The starting design was a 116-residue nanobody set against a largely helical surface of a winged helix-turn-helix transcriptional regulator from Methanosarcinaceae.

Target: MEKKKLIVASNDDDYLRYFVIDKNLNEKERKILSLLRRSSCRHILIQLLNNPDLNNKDLSLAVGLSPSTISWNLNKLVEAGVIERKKTGRISNFTIIDPTAVVELLICYKESFLDTLVDSFIETWEFKNSK

Starting nanobody: QVQLQESGGGLVQAGGSLRLSCVASGRTSSANVMVWFRQAPGKERKFVAAILLRRTGYAESVKGRFTISRDNAKNTVHLQMNSLKPEDTAVYYCHSYRYSSGESYWGKGTQVTVSS

Predicted complex (target, then binder):
Amino acid sequence: MEKKKLIVASNDDDYLRYFVIDKNLNEKERKILSLLRRSSCRHILIQLLNNPDLNNKDLSLAVGLSPSTISWNLNKLVEAGVIERKKTGRISNFTIIDPTAVVELLICYKESFLDTLVDSFIETWEFKNSK
Amino acid sequence: QVQLQESGGGLVQAGGSLRLSCVASGRTSSANVMVWFRQAPGKERKFVAAILLRRTGYAESVKGRFTISRDNAKNTVHLQMNSLKPEDTAVYYCHSYRYSSGESYWGKGTQVTVSS
């Protein structure tokens, strides 16, 4: 952390400000961002970006929260239209409706989350999309 | 190692339109932020527009008149400039920024001249 922030007192900071300051969020983006500001929702979304189509048990183990806490957050994400539930028999799996929008907001607002999991995700995601 | 080459500049009358292109080659990524800057004679380089994936941003002075777009299949970014004013006269530079590494690259620029 940190050495980029010291350098960012330079012109590179101007790019991020133009994305953050000049772009008004539409209603869908505001909902995604507000849920990303909650650490439980943010970590669930990161897991679903890395491994689409997970169920509650998978997410409970990956995020390290109780199944009831995961279920409550999943319901909030479904209600907001950020993820969708797909039911196969007794098991529900979840997937992000617009993963590009979630990635864009993670990148654009990464400094505001104060979360090294966001930084790690961006590095991995950018590497997978380089060639 | 990314090389950027701008094209589409020229002379146009006020109220006219131009479409700038920036072709990227080398180690390119759809994840790079692509930016247009402009520099009028004797002035500092100023931000015009940026694109990251589908997300775009614009300087206030060009909102509603300029549109940035991206064709990832051709590694090309465009700047559609409508309703041009003499104040838009500048050298326009394409800029690529890789968010994870902080690497940045500049094109050589293309001249846009808007006559009254």

All structures and binding outcomes here were computed, and none was measured. Residues are numbered sequentially along each chain, not by an antibody scheme.

The nanobody's CDR2 placed L52 and L53 against hydrophobic target residues, and R54 and R55 against acidic ones. CDR1 lay by target W125, E126 and N129, CDR3 reached from Y15 and L16 to K110 and E126, and the framework touched target Y15 and Y18. Each mutant was made from, and compared with, the best design so far, called the incumbent.

## S101D

S101, in the binder's CDR3, had no lasting contact with the target. The S101D change was predicted to be neutral for binding. The aspartate found no partner either, which probably explains the indifference. Target Y15 lost its contacts with binder H95 and Y97 but met F47. The starting design remained the incumbent.

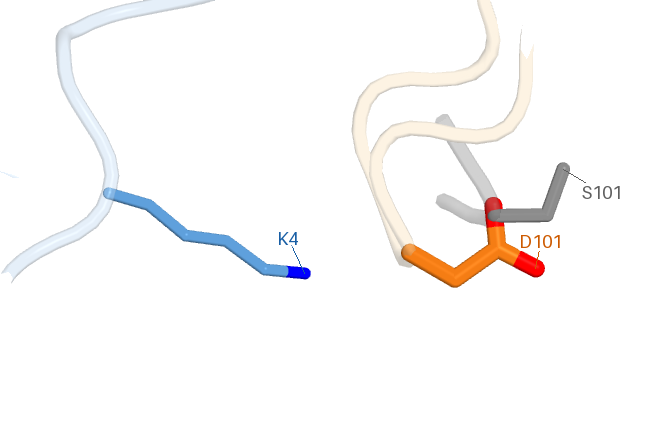
S101D near target K4, with the old side chain gray, the new one orange and target residues blue. The close-ups each come from a single predicted structure, whose polar contacts are dashed; the description keeps to bonds found in a majority of the models.

## L52E

Binder L52, in CDR2, rested against target F19 and I107. Our model suggested that L52E severely hindered recognition of the target, and leucine stayed. No reliable pose emerged, plausibly because a carboxylate is costly to strip of water between hydrophobic side chains.

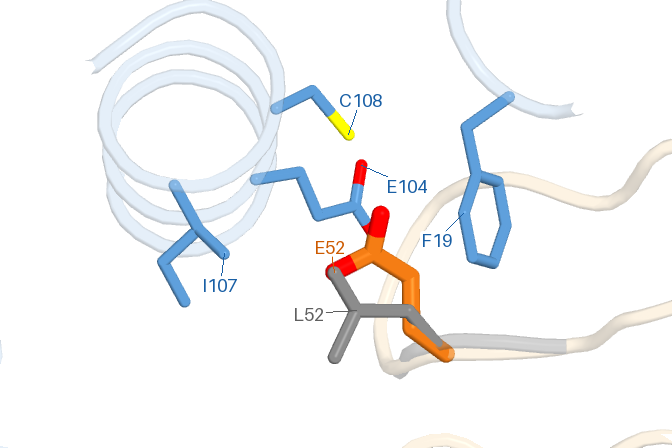
L52E laid onto the incumbent's pose, with target F19, E104 and I107.

## Y99R

In CDR3, Y99 lay against target L16, I107 and K110. What Y99R produced, in the prediction, was tighter binding. The arginine gave up L16 but formed a salt bridge with target E111 and hydrogen-bonded to the I107 backbone, while its own backbone bonded to E126. Binder S29 also gained a bond to the E126 backbone. These polar gains apparently outweighed the nearby positive charge of target K110, and the mutant became the incumbent.

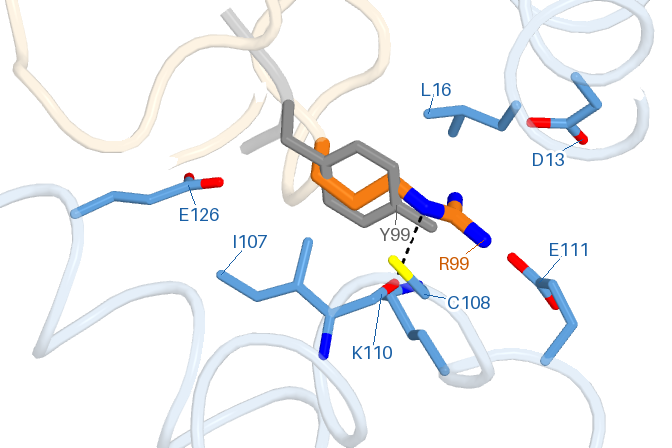
Y99R with target L16, I107, K110, E111 and E126.

## S100R

The next CDR3 residue, S100, touched target E123 and hydrogen-bonded to E126 through both backbone and side chain. The S100R mutant was one to drop, as it was expected to bind the target worse. Arginine made a salt bridge with E123, but the bonds to E126 disappeared, as did the one from binder R99. The new ion pair seems to have been a poor trade for that network.

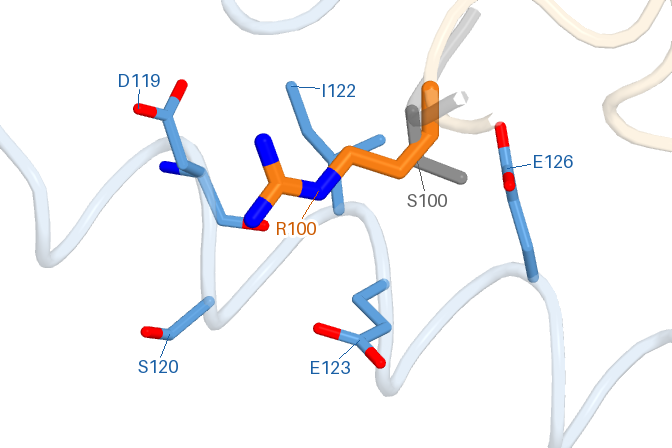
S100R with target I122, E123 and E126.

## T28E

T28, in CDR1, shared a backbone-to-backbone hydrogen bond with target K131. The T28E change made no clear difference to computed binding and was not kept. The same bond persisted, as is reasonable for a contact that uses neither side chain.

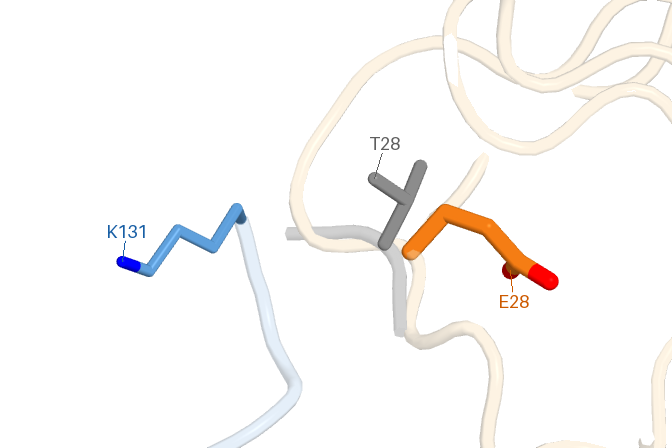
T28E beside target K131.

## R54N

R54, in CDR2, formed salt bridges with target D98 and E104, leaned on T100 and bonded to E104 through its backbone. Our model suggested that R54N greatly impaired recognition, so arginine was retained. The mutant could not be placed with confidence. Short, neutral asparagine presumably lacked the reach and charge to engage this acidic patch.

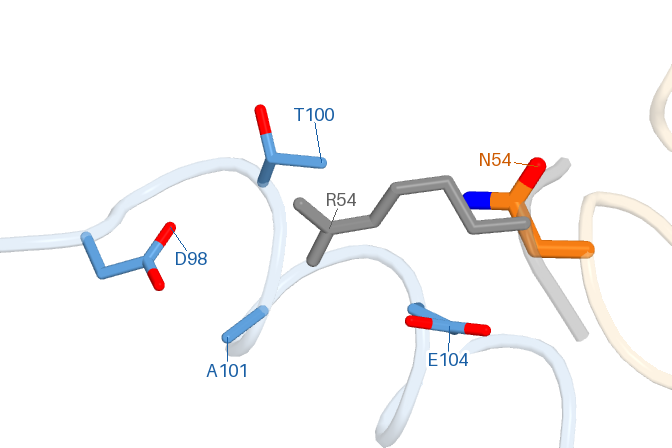
R54N with target D98, T100 and E104.

## Y97S

The binder's Y97, in CDR3, spread across target V8, D12, Y15 and L16. What Y97S produced was essentially unaltered predicted binding, and the incumbent stood. Serine touched only Y15, adding a hydrogen bond to it, while binder F37 lost contact with that ring. Either the new bond compensated or the aromatic contacts had contributed little.

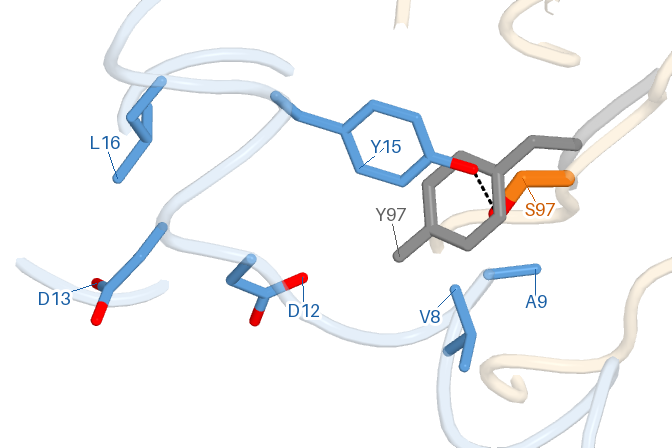
Y97S with target V8, D12, Y15 and L16.

## L52W

This mutation put tryptophan in place of the CDR2 leucine that met target F19 and I107. The L52W mutant was discarded, being modelled to bind far worse. It yielded no trustworthy pose. Taken with L52E, this suggests that the site needed a side chain of modest size as well as nonpolar character.

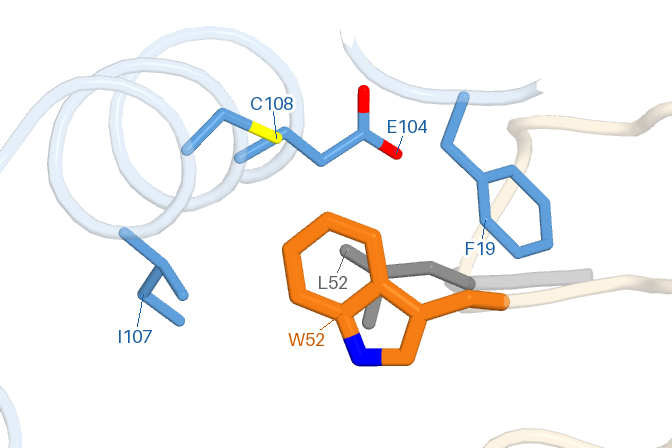
L52W with target F19, I107 and C108.

## R55H

R55, in CDR2, ran along target F19, K23 and E104 and formed a salt bridge with E29. The R55H change badly hurt predicted binding and was rejected. No dependable pose was found. Histidine, shorter and mostly uncharged, probably could not sustain the link to E29.

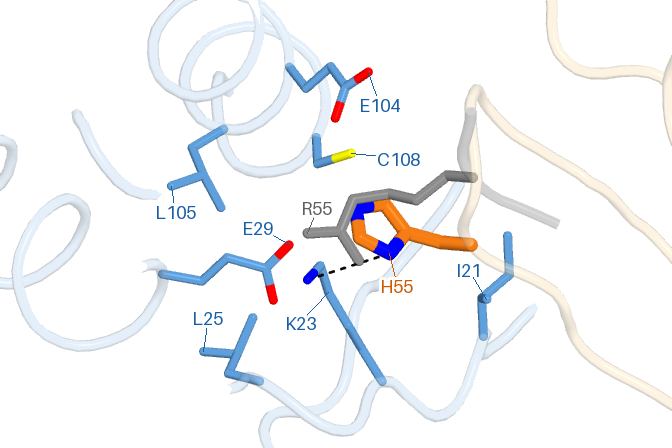
R55H with target K23, E29 and E104.

## L53F

L53, in CDR2, nestled among target T100, V103, E104 and W125. Our model suggested that L53F strongly hindered recognition, and the incumbent was unchanged. The pose shifted, and the ring kept E104 and W125 but traded T100 and V103 for I107. Binder L52 lost that isoleucine, and CDR1 lost hydrogen bonds to target K131 and E126. The ring may have been too bulky for the leucine's niche, displacing its neighbours.

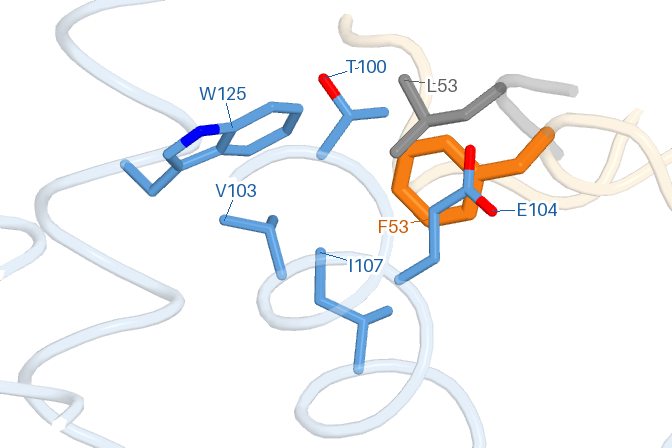
L53F with target T100, V103, I107 and W125.

## V35F

V35, at the end of CDR1, touched target Y15. The V35F mutant was a keeper, predicted to bind the target better, and F35 joined R99 in the incumbent. Phenylalanine still met Y15, but in a shifted pose: binder F47 reached target F19, binder H95 reached D12, and binder R55 left F19. A broader aromatic surface may have suited Y15, although the benefit could also have come from the repositioning.

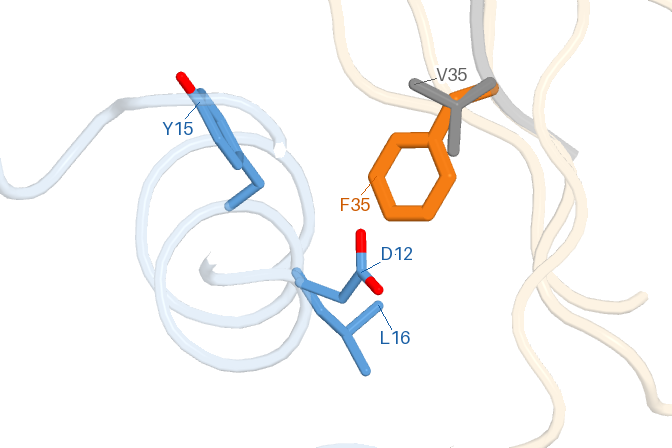
V35F with target D12, Y15 and L16.

## A50L+R54F+R55N

All three mutations fell in CDR2. A50 only grazed target V20, while R54 paired with D98 and touched T100. R55 paired with target E29 and contacted V20, and both arginines bonded to E104 through their backbones. The combined change sharply reduced computed binding and was not carried forward. No credible pose remained. Removing both positive charges was a likely cause, given R54N and R55H, but the separate effects could not be distinguished.

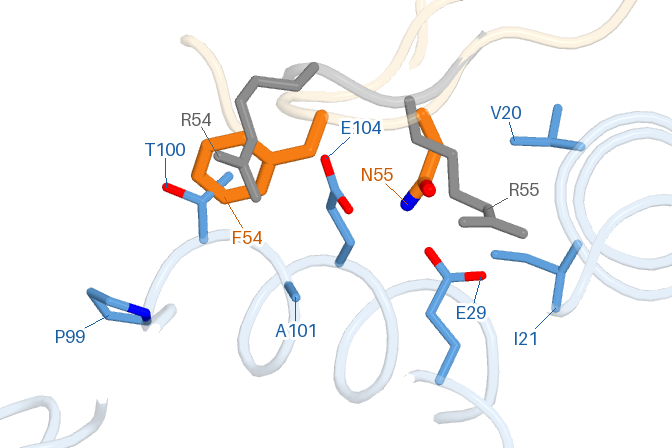
R54F and R55N laid onto the incumbent's pose, with target V20, E29, T100 and E104.

## L53I+R55K+Y97T

In CDR2, L53 sat against target T100, V103 and E104, and R55 engaged V20, E29 and E104. In CDR3, Y97 now touched target D12 and hydrogen-bonded to D13. Our model suggested that L53I+R55K+Y97T enhanced recognition, and all three entered the incumbent.

I53 kept the leucine's partners and added target W125. K55 preserved the E29 salt bridge and the backbone bond to E104, and bonded to the target backbone at N24 instead of V20. T97 touched only D12. Elsewhere, binder S29 regained a bond to target N129, binder H95 left D12, and R54 came near the like charge of target K28. The conservative CDR2 replacements may have refined the fit, but no single mutation could be credited.

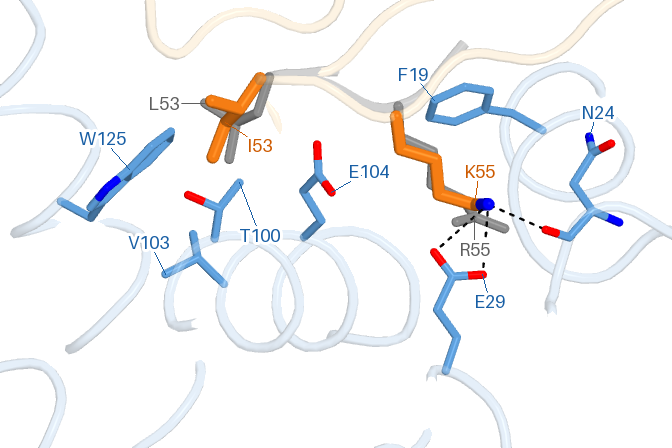
L53I and R55K with target N24, E29, V103, E104 and W125.

## K55R

This mutation restored arginine where binder K55 contacted target N24, E29 and E104. What K55R produced was much weaker predicted binding, so lysine stayed. The complex had no convincing pose. Arginine had served in earlier incumbents, so the preference for lysine probably depended on I53, T97 or both; the contacts did not reveal how.

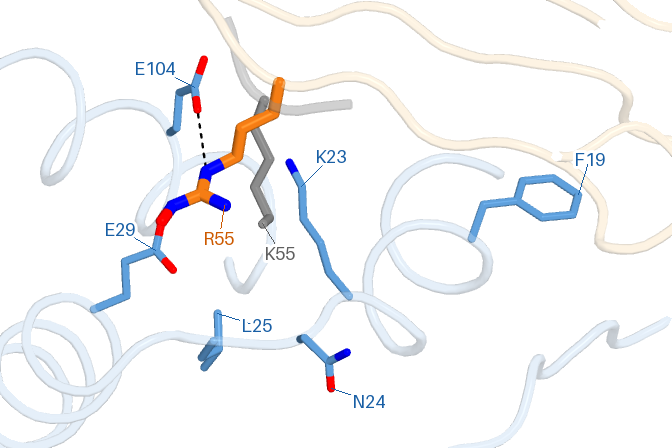
K55R with target N24, E29 and E104.

## R54E+K55R+S104E

In CDR2, R54 and K55 formed salt bridges with target D98 and E29 respectively, while S104 in CDR3 merely brushed target K4 and V8. The triple mutant was expected to bind worse and was dropped. Binder E54 lost D98 and T100 and sat close to the like charge of target E104. R55 kept the E29 bridge, the binder's new E104 found no steady partner, and R99 slipped off target K110. Charge reversal at position 54 was a plausible liability, although the contacts did not explain why this mutant suffered less than K55R alone.

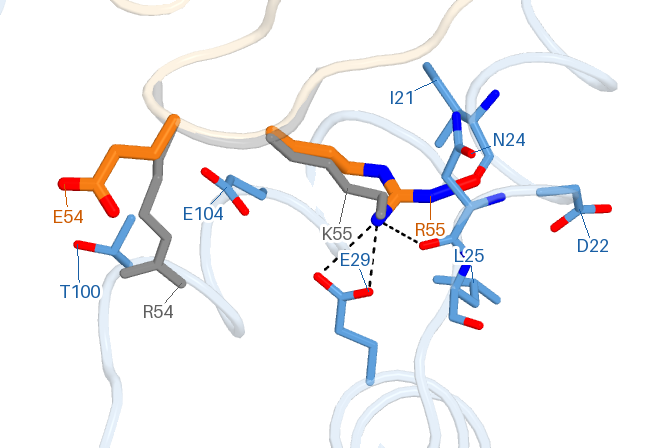
R54E and K55R with target I21, N24, E29, T100 and E104.

## The final design and the target's preferences

The best design carried V35F+L53I+R55K+Y97T+Y99R. It was predicted to bind far better than the start, with moderate confidence in the modelled interface.

Final nanobody: QVQLQESGGGLVQAGGSLRLSCVASGRTSSANVMFWFRQAPGKERKFVAAILIRKTGYAESVKGRFTISRDNAKNTVHLQMNSLKPEDTAVYYCHSTRRSSGESYWGKGTQVTVSS

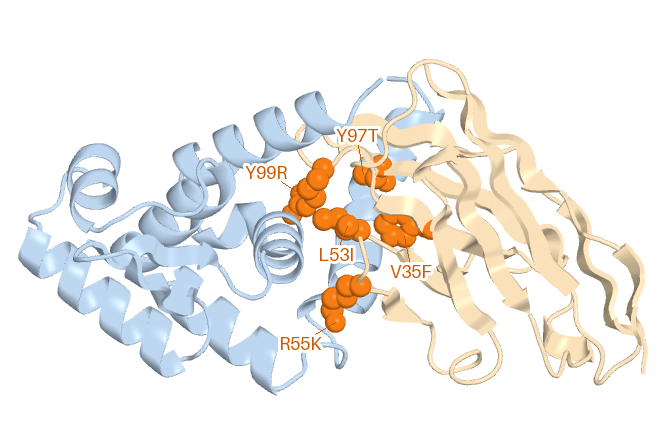
The final complex, with the target pale blue, the binder pale orange and side chains that differ from the start as orange spheres.

The predictions favored an interface anchored on CDR2. Binder positions 52 and 53 called for medium aliphatic side chains against target I107, V103 and W125. Positions 54 and 55 called for long, positive ones facing target D98, E104 and E29, with arginine at 54 and, in the final setting, lysine at 55. Beyond that loop, the predictions favored phenylalanine at 35, arginine at 99 to reach target E111, and serine at 100 to hold E126. Binder positions 28, 97 and 101 tolerated the replacements tried. The changes to avoid were aromatic bulk at 52 or 53, negative charge at 52, loss of positive charge at 54 or 55, and arginine at 100.